Client: Which surface does the antibody Fv cover on our target, large ribosomal subunit protein uL23 from Candidatus Aenigmatarchaeota archaeon?

Target: MAEAVKREKSAAKKVTKAASDKKKSSLPPLTNPWTILQYPHLTEKSIGLVESKNTLVFVVDPRMNKKQVKWAVEHAFSVRVTNVNVLNDRKNRKRAFVTLAKENNALDIATRLGMI

Starting design: VH: EVQLQQSGPELVQPGASVKISCKTSGYSISYYAIHWVKQSHGKSLEWIGGISAGFNKISYKQSFKDKATLTVDKSSSTAYMELNSLTSEDSAVYYCATNGLKYWGQGTLVTVSA VL: DILLTQSPAILSVSPGERVSFSCRASQSILVFLHWFQQRINGSPRLLIEYASVLASGIPSRFSGSGSGTDFTLTINSVESEDIADYYCQQNYKLPYTFGSGTKLEIK

Structure prediction before any mutation:
Amino acid sequence: MAEAVKREKSAAKKVTKAASDKKKSSLPPLTNPWTILQYPHLTEKSIGLVESKNTLVFVVDPRMNKKQVKWAVEHAFSVRVTNVNVLNDRKNRKRAFVTLAKENNALDIATRLGMI
Amino acid sequence: EVQLQQSGPELVQPGASVKISCKTSGYSISYYAIHWVKQSHGKSLEWIGGISAGFNKISYKQSFKDKATLTVDKSSSTAYMELNSLTSEDSAVYYCATNGLKYWGQGTLVTVSA
Amino acid sequence: DILLTQSPAILSVSPGERVSFSCRASQSILVFLHWFQQRINGSPRLLIEYASVLASGIPSRFSGSGSGTDFTLTINSVESEDIADYYCQQNYKLPYTFGSGTKLEIK
């Protein structure tokens, strides 16, 4: 009885998550992270964050959330992301501040973005 | 529009040095590294090194560490590469490029007289 | 250093034919493989970035595919203006490296 109830609750959560995944899968597929990551946001401040905070700043698709941005950076660069903060600027662009885990060096990613 | 304008061709004698310029426009030179690439006649492209004014970093391919010196003058938005102790093996076209290798200069032919 | 091996060294095709260029990396470079065209006496010109993204101003007959170690540039219908050398290049890890190139000839 208790195990069956546990399995039903787990199945209900799985069904809800599967339905959510179905809705997202009807959008353009997330097979290319570069559809989310539009370009690096380049200012003296954002360039400084690479070394000081192990953090990259991207302009991203405004429709995307923190989880989708995290997914995109992790898959595009094969890194682990510990934090994503987002803000919308006055030009309706979404900026994402993406902090890498300490085992990953944001400077290596800056190389791949042409910043080095 | 990003533009990279390189200095003109150089004809030099063995043992001399040459300094090639790469003037940039259409972006802040602090945003992207300037990369230098060698192409000997009829051969592939070879990365020499890159200089990032924004990160204050210079990187060289190991084989060019003692051959090339990269600098940037932010006030004139110009990158430079100096090649020292020239030999016939240094005769090539040299390119600057930026935003990774997305935008390229027109190339500078360096000919070291035999 | 990451070695990029291009094959074949020379491709000779007729106008209108489909042609494919191969580039293999000595280790995984994810999608950090870019394709360049260089016409005689010209600077390299970016065709494809990040393995499959068509660069601005490049005709749609060019396409790229692959990830990891195996990459392909394709021209679906070759035109006479496509006579050039083609290079792959990786920026996954310094030093940047180039393939040895493939020369495209039109019969």
């Amino acid at each position: 009885m208790a195990e069956a109830v546990k399995r039903e609750k787990s199945a209900a959560k799985k069904v809800t998550k599967a339905a959510s995944d179905k809705k997202k899968s009807s959008l353009p597929p997330l097979t290319n992270p570069w559809t989310i990551l539009q370009y690096p946001h380049l200012t003296e401040k954002s360039i400084g964050l690479v070394e000081s905070k192990n953090t990259l700043v991207f302009v991203v698709d405004p429709r995307m959330n923190k989880k989708q941005v995290k997914w995109a950076v992790e898959h595009a660069f094969s890194v682990r992301v510990t934090n994503v903060n987002v803000l919308n600027d006055r030009k309706n662009r979404k900026r994402a501040f993406v902090t890498l885990a300490k085992e990953n060096n944001a400077l290596d990613i800056a190389t791949r973005l042409g910043m080095i | 529009e990003v533009q990279l304008q390189q200095s003109g061709p150089e004809l030099v004698q063995p043992g001399a040095s040459v300094k090639i310029s790469c003037k940039t426009s259409g972006y802040s030179i602090s945003y992207y590294a300037i990369h230098w690439v060698k192409q000997s006649h009829g051969k592939s492209l070879e990365w020499i090194g890159g200089i990032s004014a924004g990160f204050n970093k210079i990187s060289y391919k190991q084989s060019f560490k003692d051959k090339a010196t990269l600098t940037v003058d932010k006030s004139s938005s110009t990158a430079y590469m100096e090649l020292n102790s020239l030999t016939s093996e240094d005769s090539a076209v040299y390119y600057c490029a930026t935003n990774g290798l997305k935008y390229w200069g027109q190339g500078t032919l360096v000919t070291v007289s035999a | 250093d990451i070695l990029l091996t291009q094959s074949p060294a020379i491709l000779s095709v007729s106008p209108g034919e489909r042609v494919s260029f191969s580039c293999r990396a000595s280790q995984s470079i994810l999608v950090f493989l870019h394709w360049f065209q260089q016409r005689i006496n010209g600077s390299p010109r970016l065709l494809i970035e990040y393995a499959s993204v068509l660069a601005s101003g490049i005709p749609s007959r060019f396409s790229g595919s692959g990830s990891g170690t195996d990459f392909t540039l394709t021209i679906n219908s070759v035109e006479s203006e496509d006579i050039a050398d083609y290079y792959c290049q990786q920026n996954y890890k310094l030093p940047y490296t180039f393939g040895s190139g493939t020369k495209l000839e039109i019969k």

Consultant: It covers a largely hydrophobic patch of helices and loops, including the target's C-terminal tail. The heavy chain lies over target Leu42, Ile47, Val50, Met115 and Ile116, and the light chain over target Trp34, Phe77, Thr111 and Arg112. Numbering is sequential along each chain, with no antibody scheme. All structures and binding outcomes here come from a model, and none is measured.

Client: The starting design is our reference until a step improves on it. What does light-chain Phe32Trp do?

Consultant: It is predicted to impair binding. In CDR-L1, the phenylalanine nestles among target Trp34, Ala76, Phe77 and Arg112. Tryptophan may be too bulky there, but the model cannot place this variant reliably, so there are no new contacts to interpret.

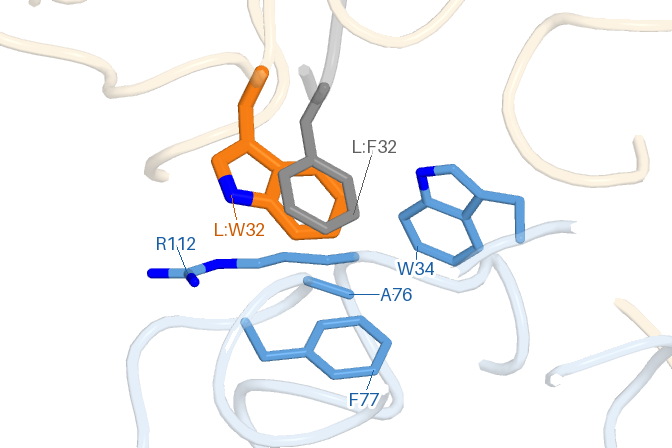
Light-chain Phe32Trp, with the old side chain gray, the new one orange, and target Trp34, Ala76, Phe77 and Arg112 blue. These views use one predicted model apiece and draw its polar contacts as dashes; some don't hold up in repeat predictions, and the text doesn't count them.

Client: What about heavy-chain Tyr32Leu?

Consultant: The predicted effect is positive, and this becomes the reference. The CDR-H1 tyrosine rests against target Leu42, whereas leucine has no consistent partner. Heavy-chain Tyr31 gains contact with target Glu44, but heavy-chain Ala33 loses its backbone hydrogen bond to target Gly114, and heavy-chain Phe55 leaves target Glu51. These contacts do not readily explain the gain.

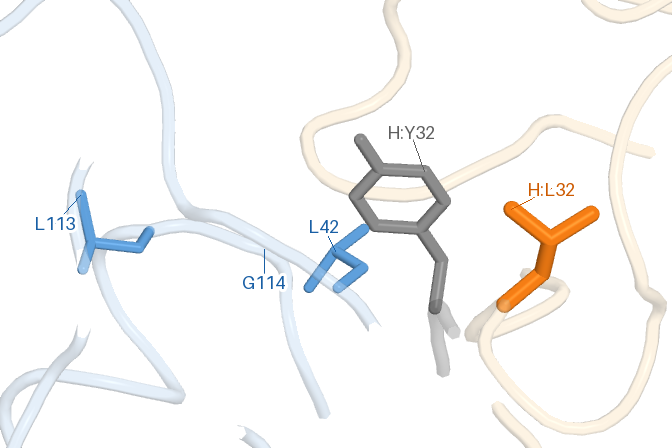
Heavy-chain Tyr32Leu, with target Leu42, Leu113 and Gly114.

Client: And its neighbour, with heavy-chain Tyr31Lys?

Consultant: That design is far less likely to bind, by the model. Tyrosine spreads over target Leu42, Thr43, Glu44 and Ile47, while lysine holds none of them. The binder repositions, losing the hydrogen bond from heavy-chain His35 to the target Ile116 backbone and the contact between light-chain Tyr50 and target Trp34. A flexible, charged side chain seems a poor substitute for the broad ring.

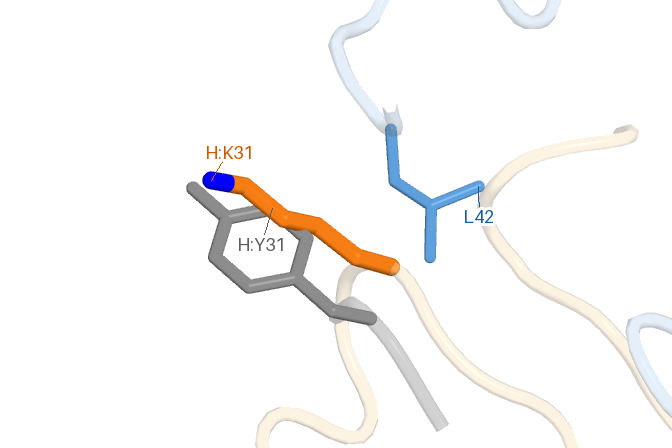
Heavy-chain Tyr31Lys near target Leu42, with the old binder laid onto the new pose.

Client: How does heavy-chain Ser52Arg/light-chain Val31Ala/light-chain Tyr96Trp fare?

Consultant: It is predicted to be very damaging. In the reference, the serine grazes target Met115 and Ile116, the valine meets target Trp34, and the tyrosine hydrogen-bonds to the target Thr111 backbone. The variant has no dependable modelled arrangement, and this step cannot tell us which replacement is responsible.

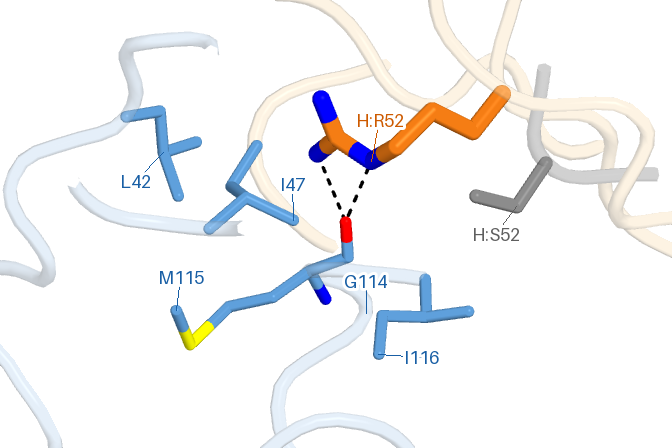
Heavy-chain Ser52Arg, with target Leu42, Ile47, Gly114, Met115 and Ile116.

Client: What happens with heavy-chain Gly54Tyr?

Consultant: The predicted effect is strongly negative. This CDR-H2 glycine only skims target Ile47. Tyrosine makes fuller contact, but the binder settles differently. Some contacts appear, such as heavy-chain Lys57 with target Thr111, while heavy-chain Phe55 loses target Met115, light-chain Phe32 loses target Arg112, and heavy-chain His35 loses its bond to target Ile116. Making room for the ring probably disturbs the wider fit.

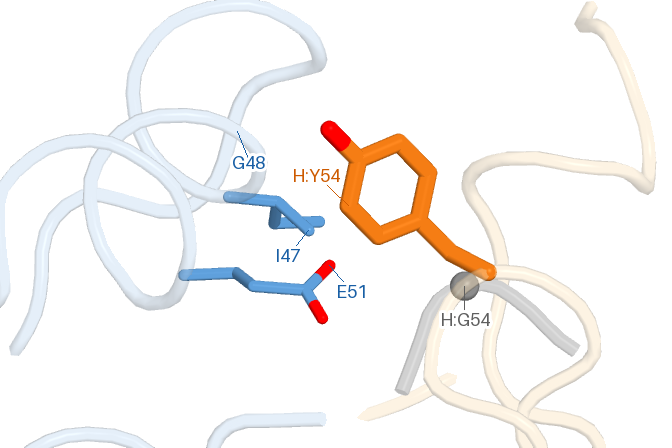
Heavy-chain Gly54Tyr near target Ile47, Gly48 and Glu51, with the old binder laid onto the new pose.

Client: And light-chain Asn91Ser?

Consultant: It is predicted to improve binding and joins heavy-chain Leu32 in the reference. At this CDR-L3 position, both side chains lie against target Arg112 and hydrogen-bond to its backbone. The new contact is elsewhere, between light-chain Tyr50 and target Leu113. Perhaps the shorter serine keeps the bond while letting the light chain sit more snugly.

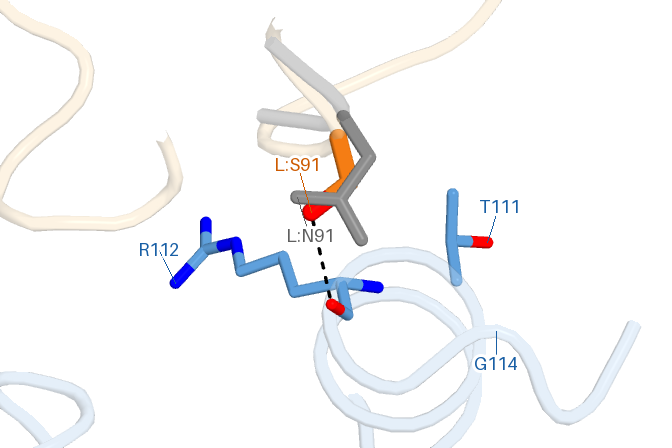
Light-chain Asn91Ser, with target Thr111, Arg112 and Gly114.

Client: What comes of heavy-chain Ser28Asp/heavy-chain Leu32Tyr/light-chain Tyr92Asp?

Consultant: The combination is predicted to be advantageous, so all three enter the reference, undoing the earlier leucine replacement. Light-chain Asp92 forms a salt bridge with target Arg112, where tyrosine offers packing and a backbone hydrogen bond. Heavy-chain Tyr32 regains target Leu42, and heavy-chain position 28 has no lasting contact either way.

Heavy-chain His35 also gains a bond to the target Gly114 backbone as heavy-chain Gly100 loses one, heavy-chain Ser52 settles against target Ile116, and heavy-chain Tyr27 lets go of target Leu42. Charge pairing is a plausible contributor, but no replacement is isolated here.

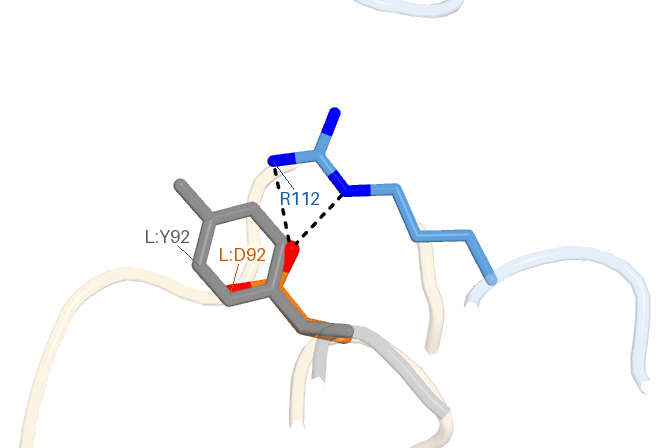
Light-chain Tyr92Asp, with target Arg112.

Client: How about heavy-chain Phe55Ser?

Consultant: It is predicted to impair binding severely. The CDR-H2 phenylalanine sits in a hydrophobic cluster of target Ile47, Val50, Leu107, Met115 and Ile116. Serine reaches only Ile47, and heavy-chain Tyr31 also loses target Leu42, Glu44 and Ile47. The ring apparently both covers the cluster and steadies the neighbouring loop.

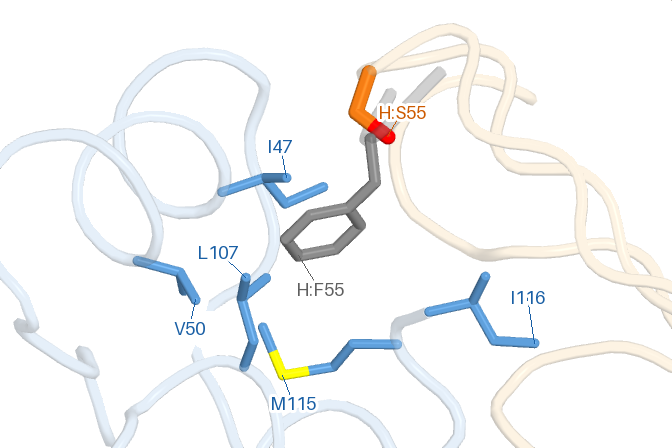
Heavy-chain Phe55Ser, with target Ile47, Val50, Leu107, Met115 and Ile116.

Client: And heavy-chain Phe55Asn?

Consultant: By the model, this too is much less likely to bind. Of that cluster, asparagine just brushes target Ile47, and heavy-chain Tyr31 again loses target Glu44 and Ile47. Both results suggest that a small polar group cannot stand in for a large nonpolar one here.

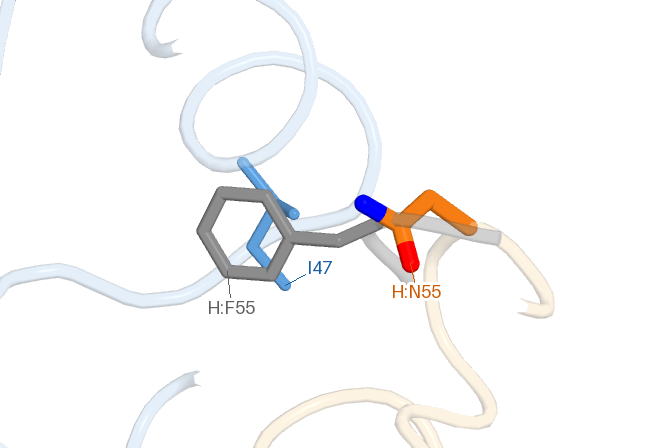
Heavy-chain Phe55Asn near target Ile47, with the old binder laid onto the new pose.

Client: What does light-chain Ser91Asn do in this reference?

Consultant: The predicted effect is negative and large. Asparagine keeps the hydrogen bond to the target Arg112 backbone but no longer nestles against that residue. Light-chain Tyr50 loses target Leu113, heavy-chain His35 its bond to target Gly114, and heavy-chain Tyr31 target Glu44, although heavy-chain Phe55 gains target Glu51. Serine is thus favored in two backgrounds, which supports the idea of a tight fit.

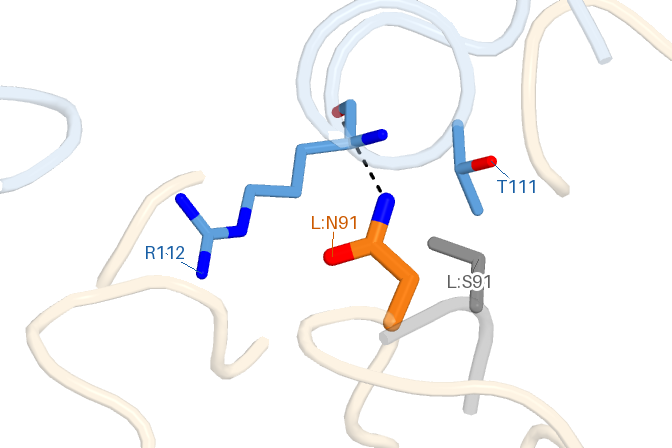
Light-chain Ser91Asn, with target Thr111 and Arg112.

Client: What about heavy-chain Gly54Ser?

Consultant: It is predicted to be damaging. Serine touches target Ile47 more fully than glycine does, with no other contact changing, so the contacts leave this unexplained. The loop may need a backbone shape that glycine adopts more easily.

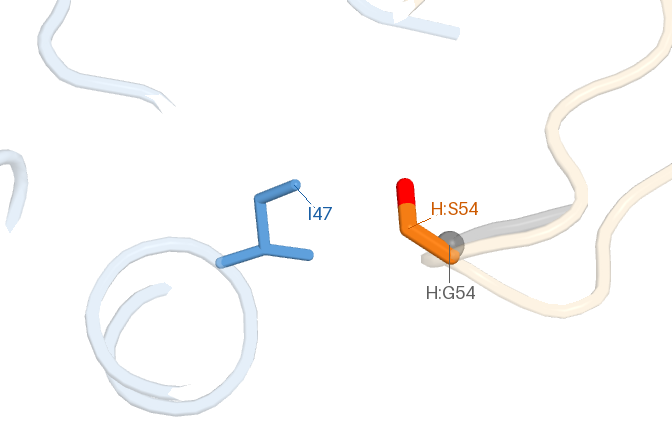
Heavy-chain Gly54Ser, with target Ile47.

Client: How does light-chain Phe32Gln turn out?

Consultant: Binding becomes far less likely, by the model. Glutamine trades the ring's contacts with target Trp34, Phe77 and Arg112 for a hydrogen bond to the target Ala76 backbone. The binder moves and picks up target Asn32, but its losses include the bond from light-chain Ser91 to target Arg112. Together with the tryptophan result, this suggests that both ring size and nonpolar character matter.

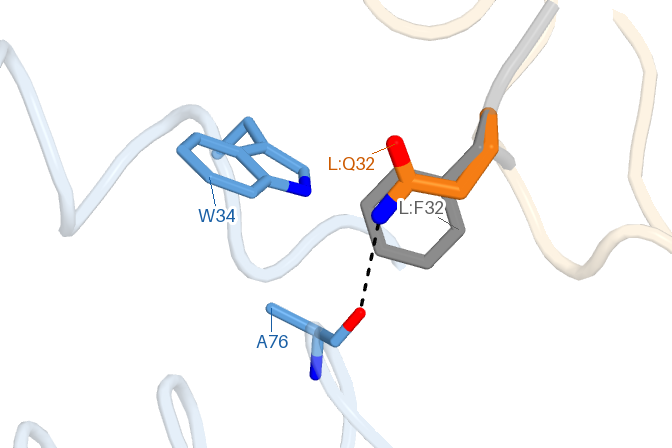
Light-chain Phe32Gln near target Trp34 and Ala76, with the old binder laid onto the new pose.

Client: And heavy-chain Ser52Arg/heavy-chain Phe55Trp/light-chain Tyr50Asn?

Consultant: This step is predicted to impair binding greatly. Arginine meets target Ile47 instead of Ile116. Tryptophan keeps target Ile47 and Ile116 and adds Gly48, but misses Val50, Leu107 and Met115. Asparagine gives up the tyrosine's contacts with target Trp34 and Leu113, and the whole binder is displaced. Crowding in CDR-H2 and a lost ring in CDR-L2 could both contribute.

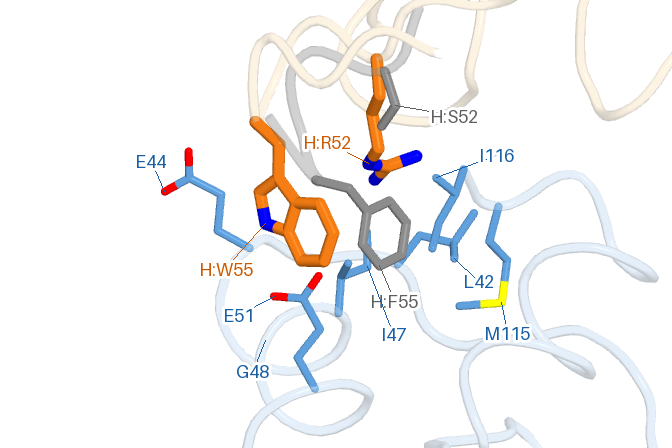
Heavy-chain Ser52Arg/Phe55Trp near target Ile47, Gly48, Met115 and Ile116, with the old binder laid onto the new pose.

Client: What is the effect of heavy-chain Gly54Leu?

Consultant: The predicted effect is negative. Leucine reaches target Leu42, Glu44 and Ile47, well beyond glycine's slight touch, and light-chain Leu30 gains target Ser78. However, heavy-chain Tyr31 loses target Glu44 and Ile47, so leucine seems to compete for surface the binder already covers.

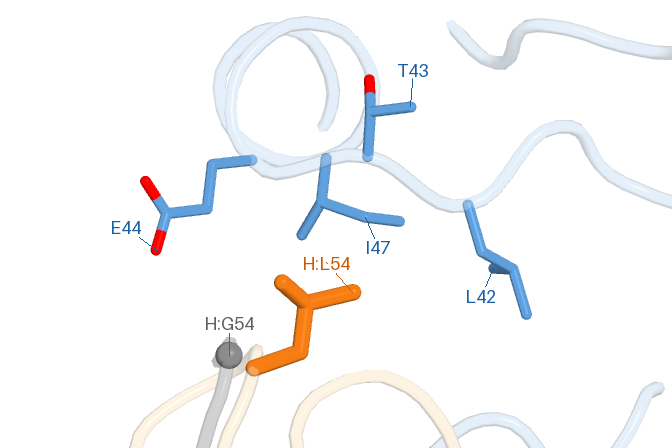
Heavy-chain Gly54Leu, with target Leu42, Thr43, Glu44 and Ile47.

Client: And heavy-chain Ser52Leu?

Consultant: That replacement is predicted to be highly damaging. Leucine keeps serine's contact with target Ile116 and adds Ile47, but heavy-chain Phe55 now meets target Gly48 and loses Val50, Leu107 and Met115. The added bulk probably pushes the ring out of its hydrophobic seat.

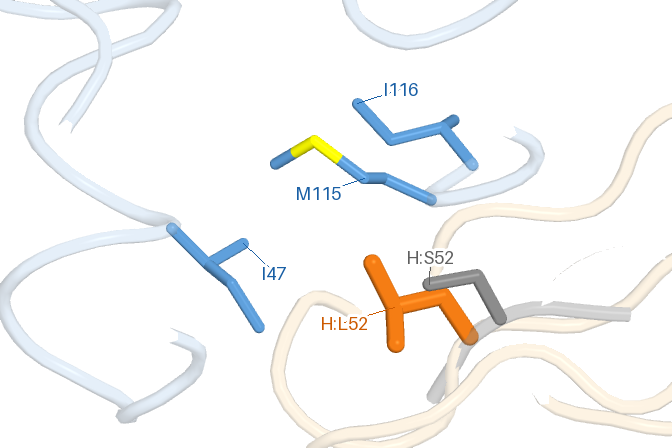
Heavy-chain Ser52Leu, with target Ile47, Met115 and Ile116.

Client: What about heavy-chain Tyr32Ser/heavy-chain Gly54Glu/light-chain Asp92Tyr?

Consultant: The predicted effect is strongly negative. Serine loses target Leu42 and only brushes Ile47, Gly114 and Met115. Glutamate leans on target Ile47 but brings its negative charge close to target Glu44. Light-chain Tyr92 exchanges the salt bridge with target Arg112 for packing and a backbone hydrogen bond. Each could be costly, and their shares cannot be separated.

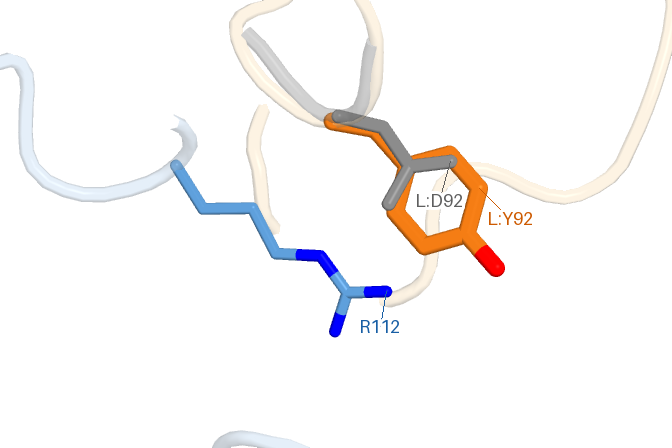
Light-chain Asp92Tyr, with target Arg112.

Client: Which design comes out best overall?

Consultant: The one carrying heavy-chain Ser28Asp and light-chain Asn91Ser/Tyr92Asp, with heavy-chain Tyr32 as at the start. By the model, it is far more likely to bind than the starting design, and its interface is predicted with confidence.

Final design: VH: EVQLQQSGPELVQPGASVKISCKTSGYDISYYAIHWVKQSHGKSLEWIGGISAGFNKISYKQSFKDKATLTVDKSSSTAYMELNSLTSEDSAVYYCATNGLKYWGQGTLVTVSA VL: DILLTQSPAILSVSPGERVSFSCRASQSILVFLHWFQQRINGSPRLLIEYASVLASGIPSRFSGSGSGTDFTLTINSVESEDIADYYCQQSDKLPYTFGSGTKLEIK

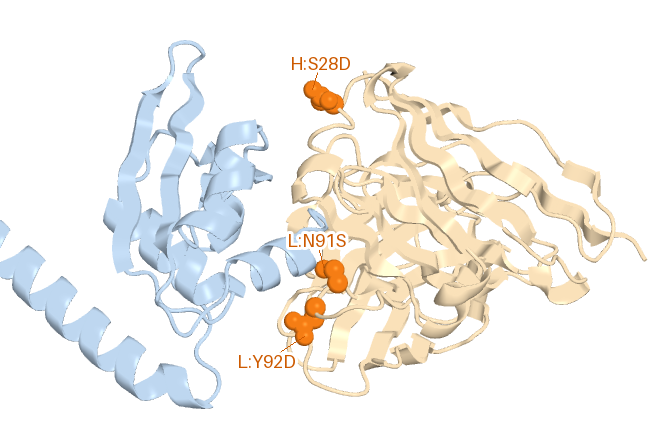
The whole final complex, with the target pale blue, the binder pale orange and the side chains that differ from the start as orange spheres.

Client: So what does this target want from a binder?

Consultant: The predictions favor well-fitted aromatic rings on its hydrophobic surfaces: heavy-chain Phe55 in the cluster around target Ile47 and Met115, heavy-chain Tyr31 across target Leu42 to Glu44, and light-chain Phe32 against target Trp34 and Phe77. At target Arg112, they favor a small hydrogen-bonding serine at light-chain 91 and probably an acidic residue at light-chain 92, though that position only changes alongside others. Heavy-chain His35 and light-chain Tyr96 add hydrogen bonds to the target backbone, but their individual worth is untested.

The predictions also favor keeping glycine at heavy-chain 54 and a small residue at heavy-chain 52. They argue against polar or charged replacements for the three rings, tryptophan at light-chain 32, and added bulk in CDR-H2, where a new contact can cost a neighbour its own.